The target was a BRCT domain-containing protein from Micrococcales, possibly just one domain of it.

Target sequence: MTKTIEAPREVQPAAQKSAVLQAGAKIVLTEDTSTPRARIEGALRATDYTPHPAVTKKVGLVVAADPDSASGKARKARDYGIPVVGEDYLWSAVLAG

Starting binder sequence: SRRRLRRAIRDFERAVRSNNQGAMARASRELRQEVRNNRGLLREAIRIDERRARSPEFSSSQRFHINIPIAALQRFLRRLSQ

The predicted pose of the binder on its target:
């Protein structure tokens, strides 16, 4: 008798609905960044993303100085399953174009 | 080169499994460059990456990172159609 016990292979128990950053996705900046915040927010809008001031469950990404930030916003993002990336990753990957 | 595209995709997935954002960004850049150097592979690259982003072998966090170069390639494709 063979049983399939691979049901836990489903890799999406935490519903990170934001596996794809859609147009209009809300993005929160936390901490002081090396690039002025206004410039970052302008770049976000140019890529059709929406700067947002607070971490809610509808936020798609939080950007911190580095990916291991311990800021309150970064911790809240992790509690909600929202990805946290560093400022360099934002520029070199998320907004790359 | 389809071979170079598939190699770039494999290198990118390796970087995703490492959970190192610097490595992921570098591999993503190389993947995008291969597609930009060979625009005939643009739709194929998007299709392959979208299929890999749905693979059960990756966590939700890893799938977020896999989708990043896909989004960039889709933006590039839209600009080409204008």
């Amino acid at each position: 008798m063979t049983k399939t016990i691979e049901a836990p292979r489903e890799v999406q128990p935490a519903a990170q609905k934001s596996a794809v950053l859609q147009a209009g996705a809300k993005i929160v900046l936390t901490e002081d960044t090396s690039t002025p915040r206004a410039r970052i927010e302008g770049a976000l809008r140019a890529t059709d993303y929406t700067p947002h001031p607070a971490v809610t469950k509808k936020v798609g990404l939080v950007v911190a100085a580095d990916p291991d930030s311990a800021s309150g916003k970064a911790r809240k993002a992790r509690d909600y399953g929202i990805p946290v990336v560093g400022e360099d990753y934002l520029w070199s990957a998320v907004l790359a174009g | 080169s389809r071979r170079r595209l598939r190699r770039a995709i494999r290198d990118f997935e390796r970087a995703v499994r490492s959970n190192n954002q610097g490595a992921m960004a570098r591999a993503s850049r190389e993947l995008r460059q291969e597609v930009r150097n060979n625009r005939g592979l643009l739709r194929e690259a998007i299709r392959i990456d979208e299929r890999r982003a749905r693979s059960p072998e990756f966590s939700s966090s890893q799938r977020f990172h896999i989708n990043i170069p896909i989004a960039a390639l889709q933006r590039f494709l839209r600009r080409l159609s204008q």

All structures and effects below were computed predictions, and none was confirmed by experiment.

The first variant combined p.Ala25Phe, p.Phe58Asp and p.Arg75Ile, and it was predicted to be very harmful relative to the starting binder, which remained the reference. Binder Arg75, on helix 4, had rested against target Thr47 and hydrogen-bonded to the backbone of target Val94 and Ala96, bonds an isoleucine side chain cannot make. Binder Ala25, on helix 2, had sat against target Tyr89, where a phenylalanine may have been too bulky, while the binder's loop residue Phe58 had made no consistent contact. The variant could not be placed reliably on the target, so these explanations were inferences from the old contacts.

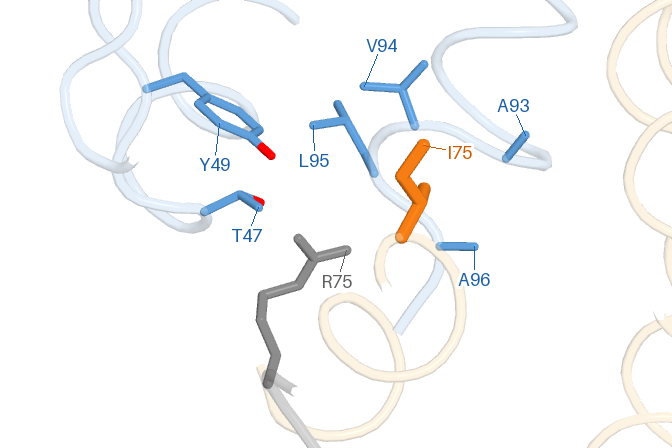
The p.Arg75Ile replacement is overlaid on the earlier pose, with the old side chain in gray, the new one in orange and target residues, including Thr47, Val94 and Ala96, in blue. Each close-up shows one of several predicted models, with close polar atoms joined by dashes; a bond that most other predictions lack is treated as absent in the text.

Together, p.Arg29Leu, p.Ala71Gln and p.Phe76Met were predicted to be helpful. None of the original residues had touched the target consistently. On binder helix 4, Gln71 now hydrogen-bonded to the backbone of target Leu21, Met76 lay against target Gly97, and the unchanged Ala72 met target Ala96. Binder Leu29, on helix 2, still had no regular partner. Glutamine's longer, polar side chain and methionine's flexibility plausibly extended the grip of helix 4, although no single replacement could be credited. All three were carried forward in the new reference.

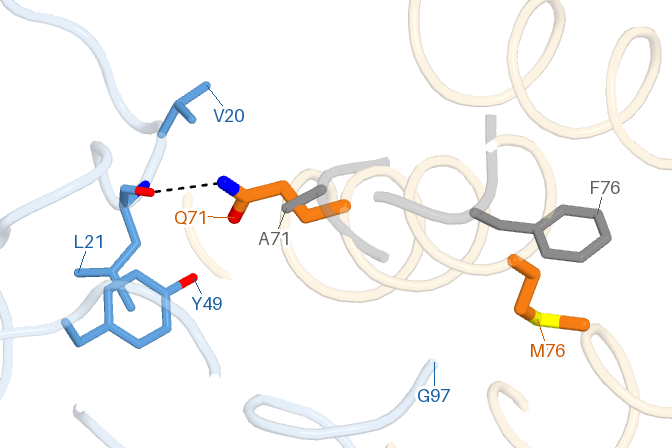
The p.Ala71Gln and p.Phe76Met replacements are shown with target Val20, Leu21, Tyr49 and Gly97.

Pairing p.Ala25Phe with p.Arg75Gln was predicted to be severely harmful. Binder Phe25 leaned on target Ser92, which alanine had only grazed, but Gln75 kept none of arginine's contacts with target Thr47, Val94, Ala96 and Gly97. The whole binder shifted: its Ser60 gained a hydrogen bond to the backbone of target Gly81, while its Arg32 let go of target Ser92 and Ala96. Glutamine can donate hydrogen bonds, but it may have lacked the necessary reach or charge. The large ring at position 25 could also have driven the shift, and neither replacement was kept.

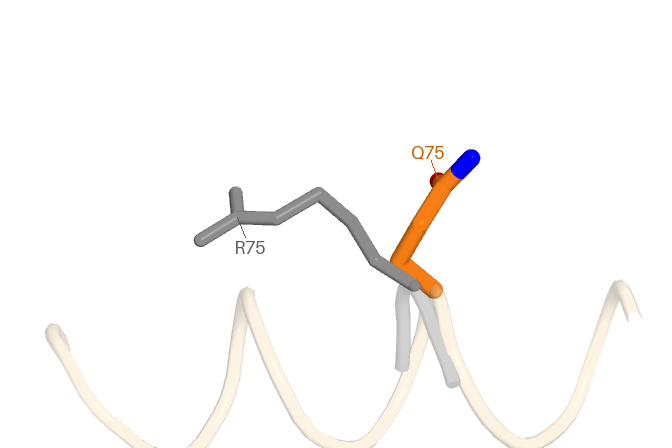
The p.Arg75Gln replacement is shown with the old binder overlaid on the new pose and no target residue near enough to draw.

A variant with p.Ser28Val and p.Leu29Arg was predicted to be harmless, performing about as well as the reference. Neither helix 2 position had been in regular contact before. Binder Val28 now touched target Ala93, and the restored Arg29 formed a salt bridge with target Asp88 while resting on target Ser92. The added contacts brought no clear benefit, perhaps because an exposed salt bridge often does little more than repay the cost of displacing water. The reference stayed as it was.

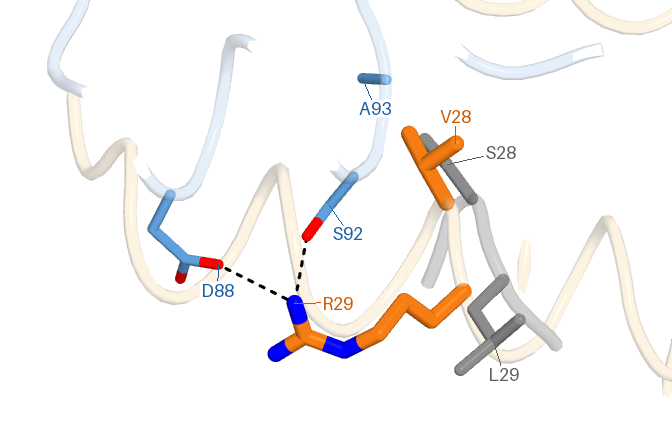
The p.Leu29Arg and p.Ser28Val replacements appear beside target Asp88, Ser92 and Ala93.

The combination of p.Arg32Gln and p.Arg79Trp was predicted to be strongly harmful and was dropped. On helix 2, binder Gln32 preserved the hydrogen bond that arginine had made to the backbone of target Ser92, but lost the contact with target Ala96. On helix 4, binder Arg79 had hydrogen-bonded to the backbone of target Gly97, whereas tryptophan found no lasting partner. Both changes thus loosened the hold on the end of the target chain, which may have outweighed new contacts from binder Ser28, Leu29 and Arg63.

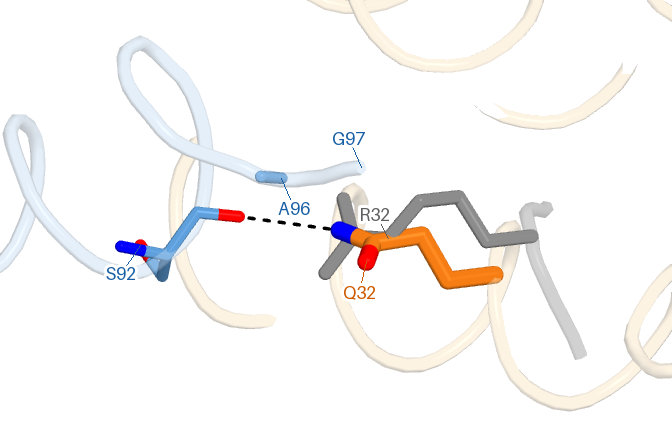
The p.Arg32Gln replacement is shown with target Ser92, Ala96 and Gly97.

Next came p.Ser18Ala, p.Ser60Phe and p.Ile68Ala, a set predicted to be very harmful. Binder position 18, on helix 1, had no stable contact either way. On helix 4, binder Phe60 spread over target Lys17, Ser18 and Ala19, where serine had only brushed Ala19. Binder Ile68 had covered target Ala93 and Val94, but alanine reached only Val94, and binder His65 now bonded to target Tyr89 through its backbone instead of its side chain. Lost hydrophobic bulk at position 68 was a likely cause, though it was not tested alone. The reference was unchanged.

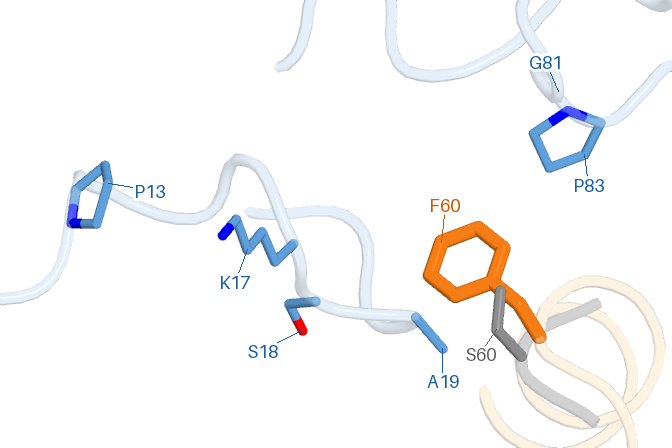
The p.Ser60Phe replacement is shown among target residues including Lys17, Ser18 and Ala19.

Introducing p.Gln21Ile, p.His65Ile and p.Gln71Leu was predicted to be highly harmful. In the reference, binder Gln21 on helix 2 nestled against target Pro67, Val85 and Tyr89 and hydrogen-bonded to the backbone of target Val84 and Gly86. Binder His65 bonded to target Tyr89, and binder Gln71 to the backbone of target Leu21. The aliphatic replacements could supply none of these side-chain bonds, which may explain why no dependable pose emerged. All three were discarded.

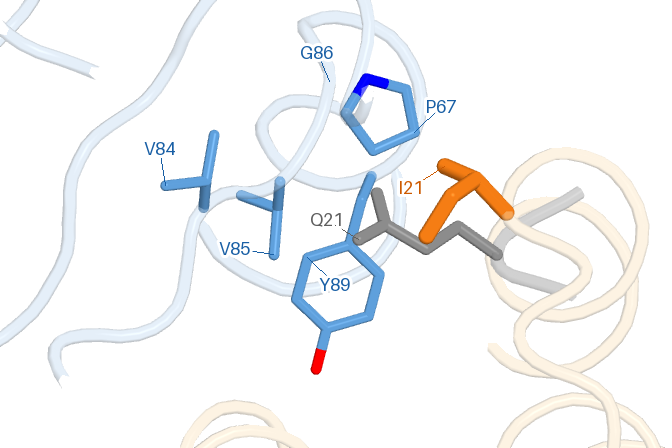
The p.Gln21Ile replacement appears with target Pro67, Val84, Val85, Gly86 and Tyr89.

The variant carrying p.Gln21Gly, p.Ser60Pro and p.His65Asp was also predicted to be very harmful and was not retained. Its position on the target was uncertain, leaving only the old contacts to reason from. Glycine removed the binder side chain that had reached target Val84 and Gly86, and aspartate put a short, charged group where histidine had met target Tyr89. Binder Ser60 had little contact to lose, but proline there and glycine at position 21 could each have destabilized a helix.

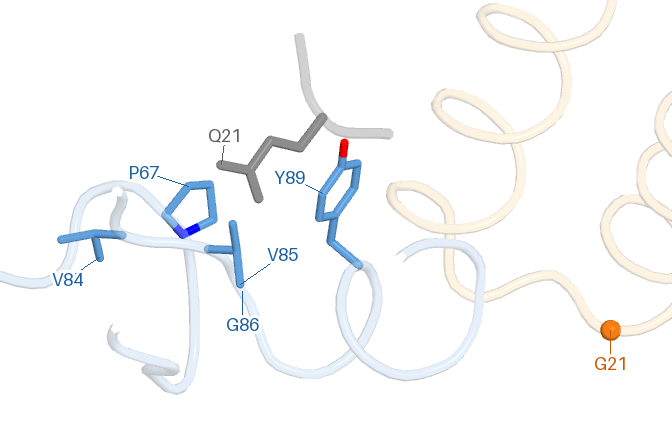
The p.Gln21Gly replacement is overlaid on the earlier pose beside target Pro67, Val84, Val85, Gly86 and Tyr89.

The pair p.Arg32Phe and p.Ser60Phe was predicted to be helpful. Binder Phe32 gave up arginine's hydrogen bond to the backbone of target Ser92 and lay across target Ala93 and Ala96, small nonpolar residues that suit an aromatic face. Binder Phe60 again covered target Lys17, Ser18 and Ala19, and binder Ala25, Leu29 and Arg63 gained contacts with target Asp88, Ser92 and Ala19, respectively. Burying more surface probably helped, though the contributions of the rings could not be separated. The result also suggested that Phe60 had not been the problem when it accompanied p.Ile68Ala. This variant became the reference.

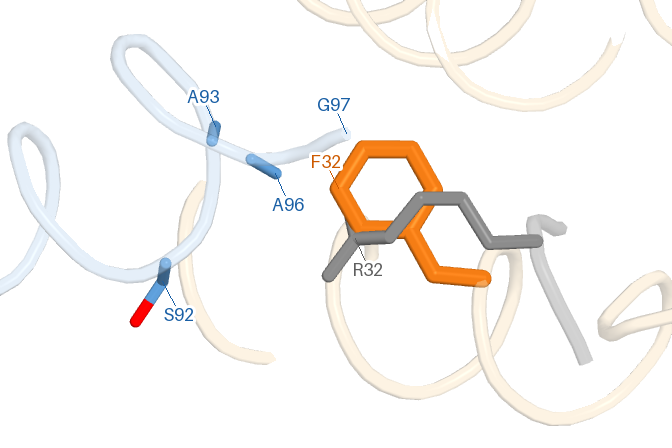
The p.Arg32Phe replacement is shown with target Ser92, Ala93, Ala96 and Gly97.

On that background, p.Leu29Arg, p.Asn38Ser and p.Asp49Phe were predicted to be harmless, with no real change. Binder Arg29 exchanged leucine's contact with target Ser92 for a salt bridge to target Asp88, apparently an even trade. Binder positions 38, in a loop, and 49, on helix 3, did not engage the target before or after. None of these replacements was adopted.

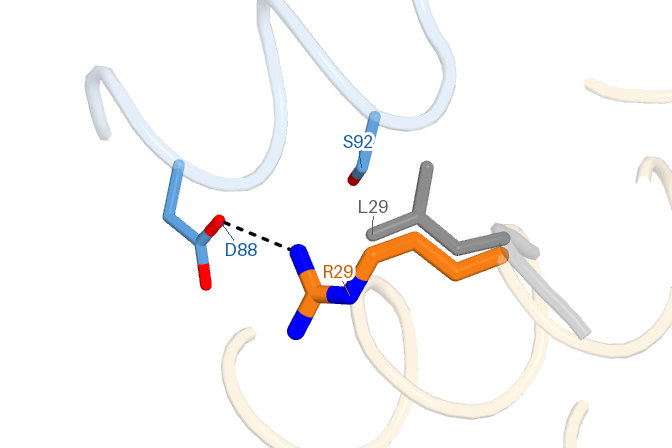
The p.Leu29Arg replacement is shown beside target Asp88 and Ser92.

Combining p.Met24Val, p.Phe60Ser and p.Arg75His was predicted to be severely harmful, so the reference stood. Binder Val24, on helix 2, still touched target Tyr89 as methionine had. Returning binder position 60 to serine uncovered target Lys17, Ser18 and Ala19 and left only a glancing contact with target Gln16. Binder His75 lost arginine's whole network, including the bonds to the backbone of target Val94 and Ala96. That fitted a need for a long hydrogen-bond donor at position 75, although losing Phe60 may have contributed as well.

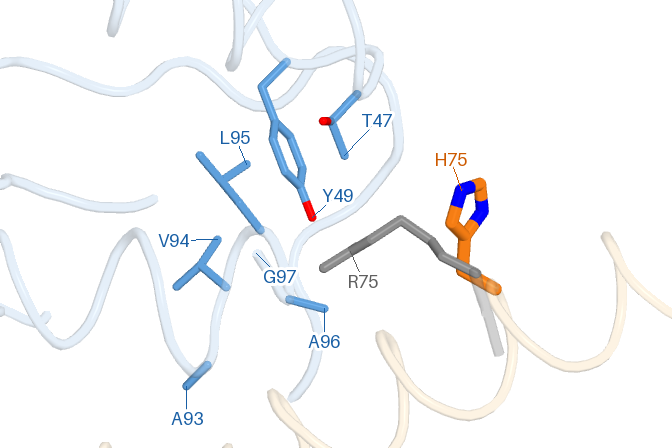
The p.Arg75His replacement appears among target residues including Thr47, Val94, Ala96 and Gly97.

A variant with p.Gln21Met, p.Ser28Leu and p.His65Tyr was predicted to be strongly harmful and was set aside. Binder Met21 occupied the same spot against target Pro67, Val85 and Tyr89, but without glutamine's bonds to the backbone of target Val84 and Gly86. Binder Tyr65 stayed against target Tyr89, now bonding through its own backbone, and binder Leu28 reached target Tyr89, Ser92 and Ala93, where serine had made hardly any contact. Binder Arg75 also lost its bond to target Ala96. Extra nonpolar contact seemingly could not make up for well-placed hydrogen bonds, although crowding by Leu28 was another possibility.

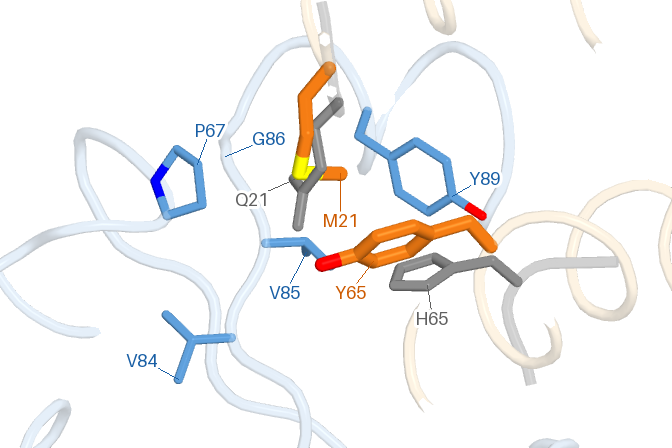
The p.Gln21Met and p.His65Tyr replacements are shown with target Pro67, Val84, Val85, Gly86 and Tyr89.

For p.His65Phe with p.Ala72Leu, the predicted effect was very harmful. Binder Phe65 touched target Val85 and Tyr89, but its ring had no polar atom to reproduce histidine's hydrogen bond. Binder Leu72 added target Ala93 to the existing contact with Ala96. Meanwhile, binder Ala25 lost target Asp88 and Tyr89, and binder Phe32 lost target Ala96. The missing bond may have been responsible, or the larger helix 4 side chains may have nudged helix 2 away. Neither replacement was carried forward.

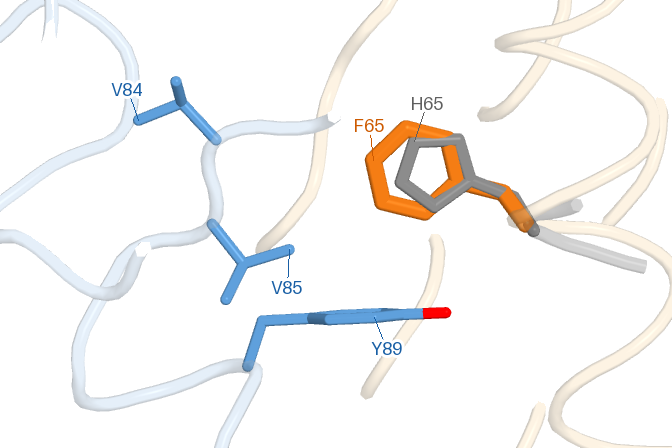
The p.His65Phe replacement is shown with target Val84, Val85 and Tyr89.

The replacements p.Leu29Arg and p.Asn38Ser, this time without p.Asp49Phe, were predicted to be harmless but offered no gain. Binder Arg29 formed the salt bridge with target Asp88 and also kept leucine's contact with target Ser92, while binder Ser38 remained uninvolved. The similar outcomes with and without Phe49 suggested that this binder position mattered little. The reference was retained.

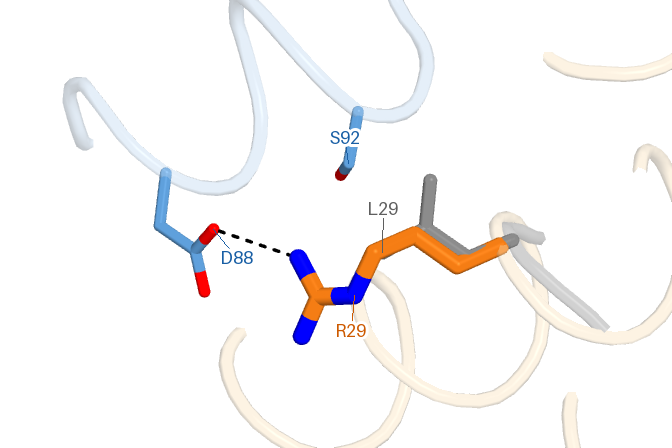
The p.Leu29Arg replacement appears with target Asp88 and Ser92.

Taken together, p.Ala25Val, p.Leu29Ala and p.Ser61His were predicted to be harmless, roughly matching the reference without displacing it. Binder Val25 kept alanine's contacts with target Asp88 and Tyr89, so a modest increase in size seemed to fit. Binder Ala29 no longer reached target Ser92. On helix 4, binder His61 met target Gly81 and Pro83 and hydrogen-bonded to the Gly81 backbone, where serine had made no consistent contact. The gain and loss may have cancelled, or both may have been minor.

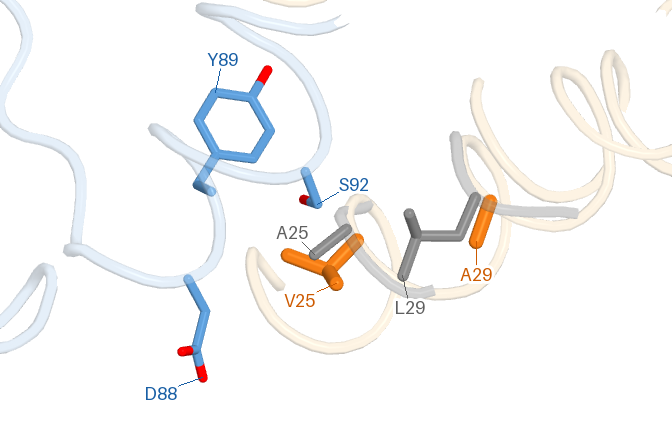
The p.Ala25Val and p.Leu29Ala replacements are shown with target Asp88, Tyr89 and Ser92.

Changing helix 2 with p.Met24Phe, p.Ala25Gly and p.Phe32Leu was predicted to be highly harmful. Binder Phe24 maintained the contact with target Tyr89, but Gly25 lost alanine's seat on target Asp88 and Tyr89 and only skimmed the surface. Binder Leu32 merely grazed target Ser92 and Ala96, whereas phenylalanine had covered Ala93 and Ala96. Looser packing, perhaps compounded by glycine's poor helix propensity, was a reasonable explanation. These replacements were not kept.

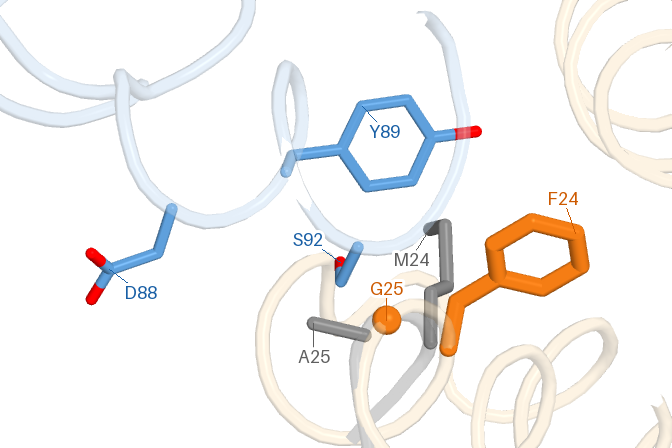
The p.Ala25Gly and p.Met24Phe replacements appear beside target Asp88, Tyr89 and Ser92.

The best design overall carried p.Arg29Leu, p.Arg32Phe, p.Ser60Phe, p.Ala71Gln and p.Phe76Met. It was predicted to be far better than the starting binder, and its interface was modelled with confidence.

Final binder sequence: SRRRLRRAIRDFERAVRSNNQGAMARASLELFQEVRNNRGLLREAIRIDERRARSPEFSFSQRFHINIPIQALQRMLRRLSQ

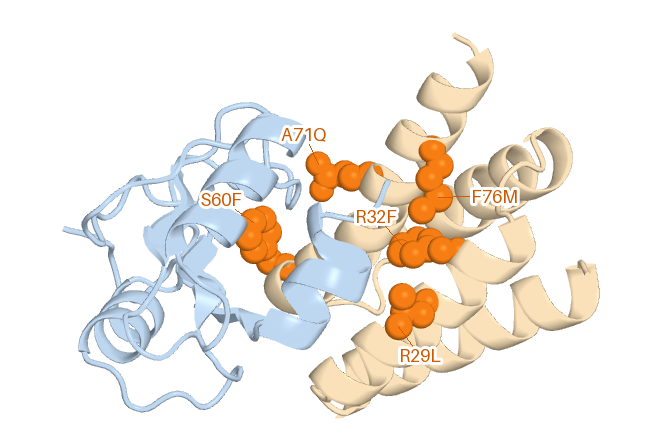
The whole final complex is shown with the target in pale blue, the binder in pale orange and the side chains that differ from the start as orange spheres.

The predictions favored a binder whose helices 2 and 4 combined hydrogen bonds, mostly to the target's backbone, with well-fitted nonpolar surfaces. The main polar anchors appeared to be binder Gln21 for target Val84 and Gly86, binder His65 for target Tyr89, and binder Arg75 for target Val94 and Ala96. Binder Gln71 and Arg79 added bonds to target Leu21 and Gly97. For packing, the favored design used binder Ile68 against target Tyr89, Ala93 and Val94, binder Met76 against target Ala96 and Gly97, and aromatic rings at binder positions 32 and 60. Binder Phe64, which was never varied, sat against target Leu21, Leu61 and Pro83.

Alanine or valine suited binder position 25, while position 29 tolerated leucine, arginine or alanine, with no evident reward for a salt bridge. The predictions disfavored variants that replaced the polar anchors or Arg79, shrank Ile68, enlarged Ala72, put glutamine or leucine at position 32, or put phenylalanine or glycine at position 25. Because the replacements always came in groups, these preferences were inferences, but the recurring pattern favored adding hydrophobic contact only where the anchoring hydrogen bonds survived.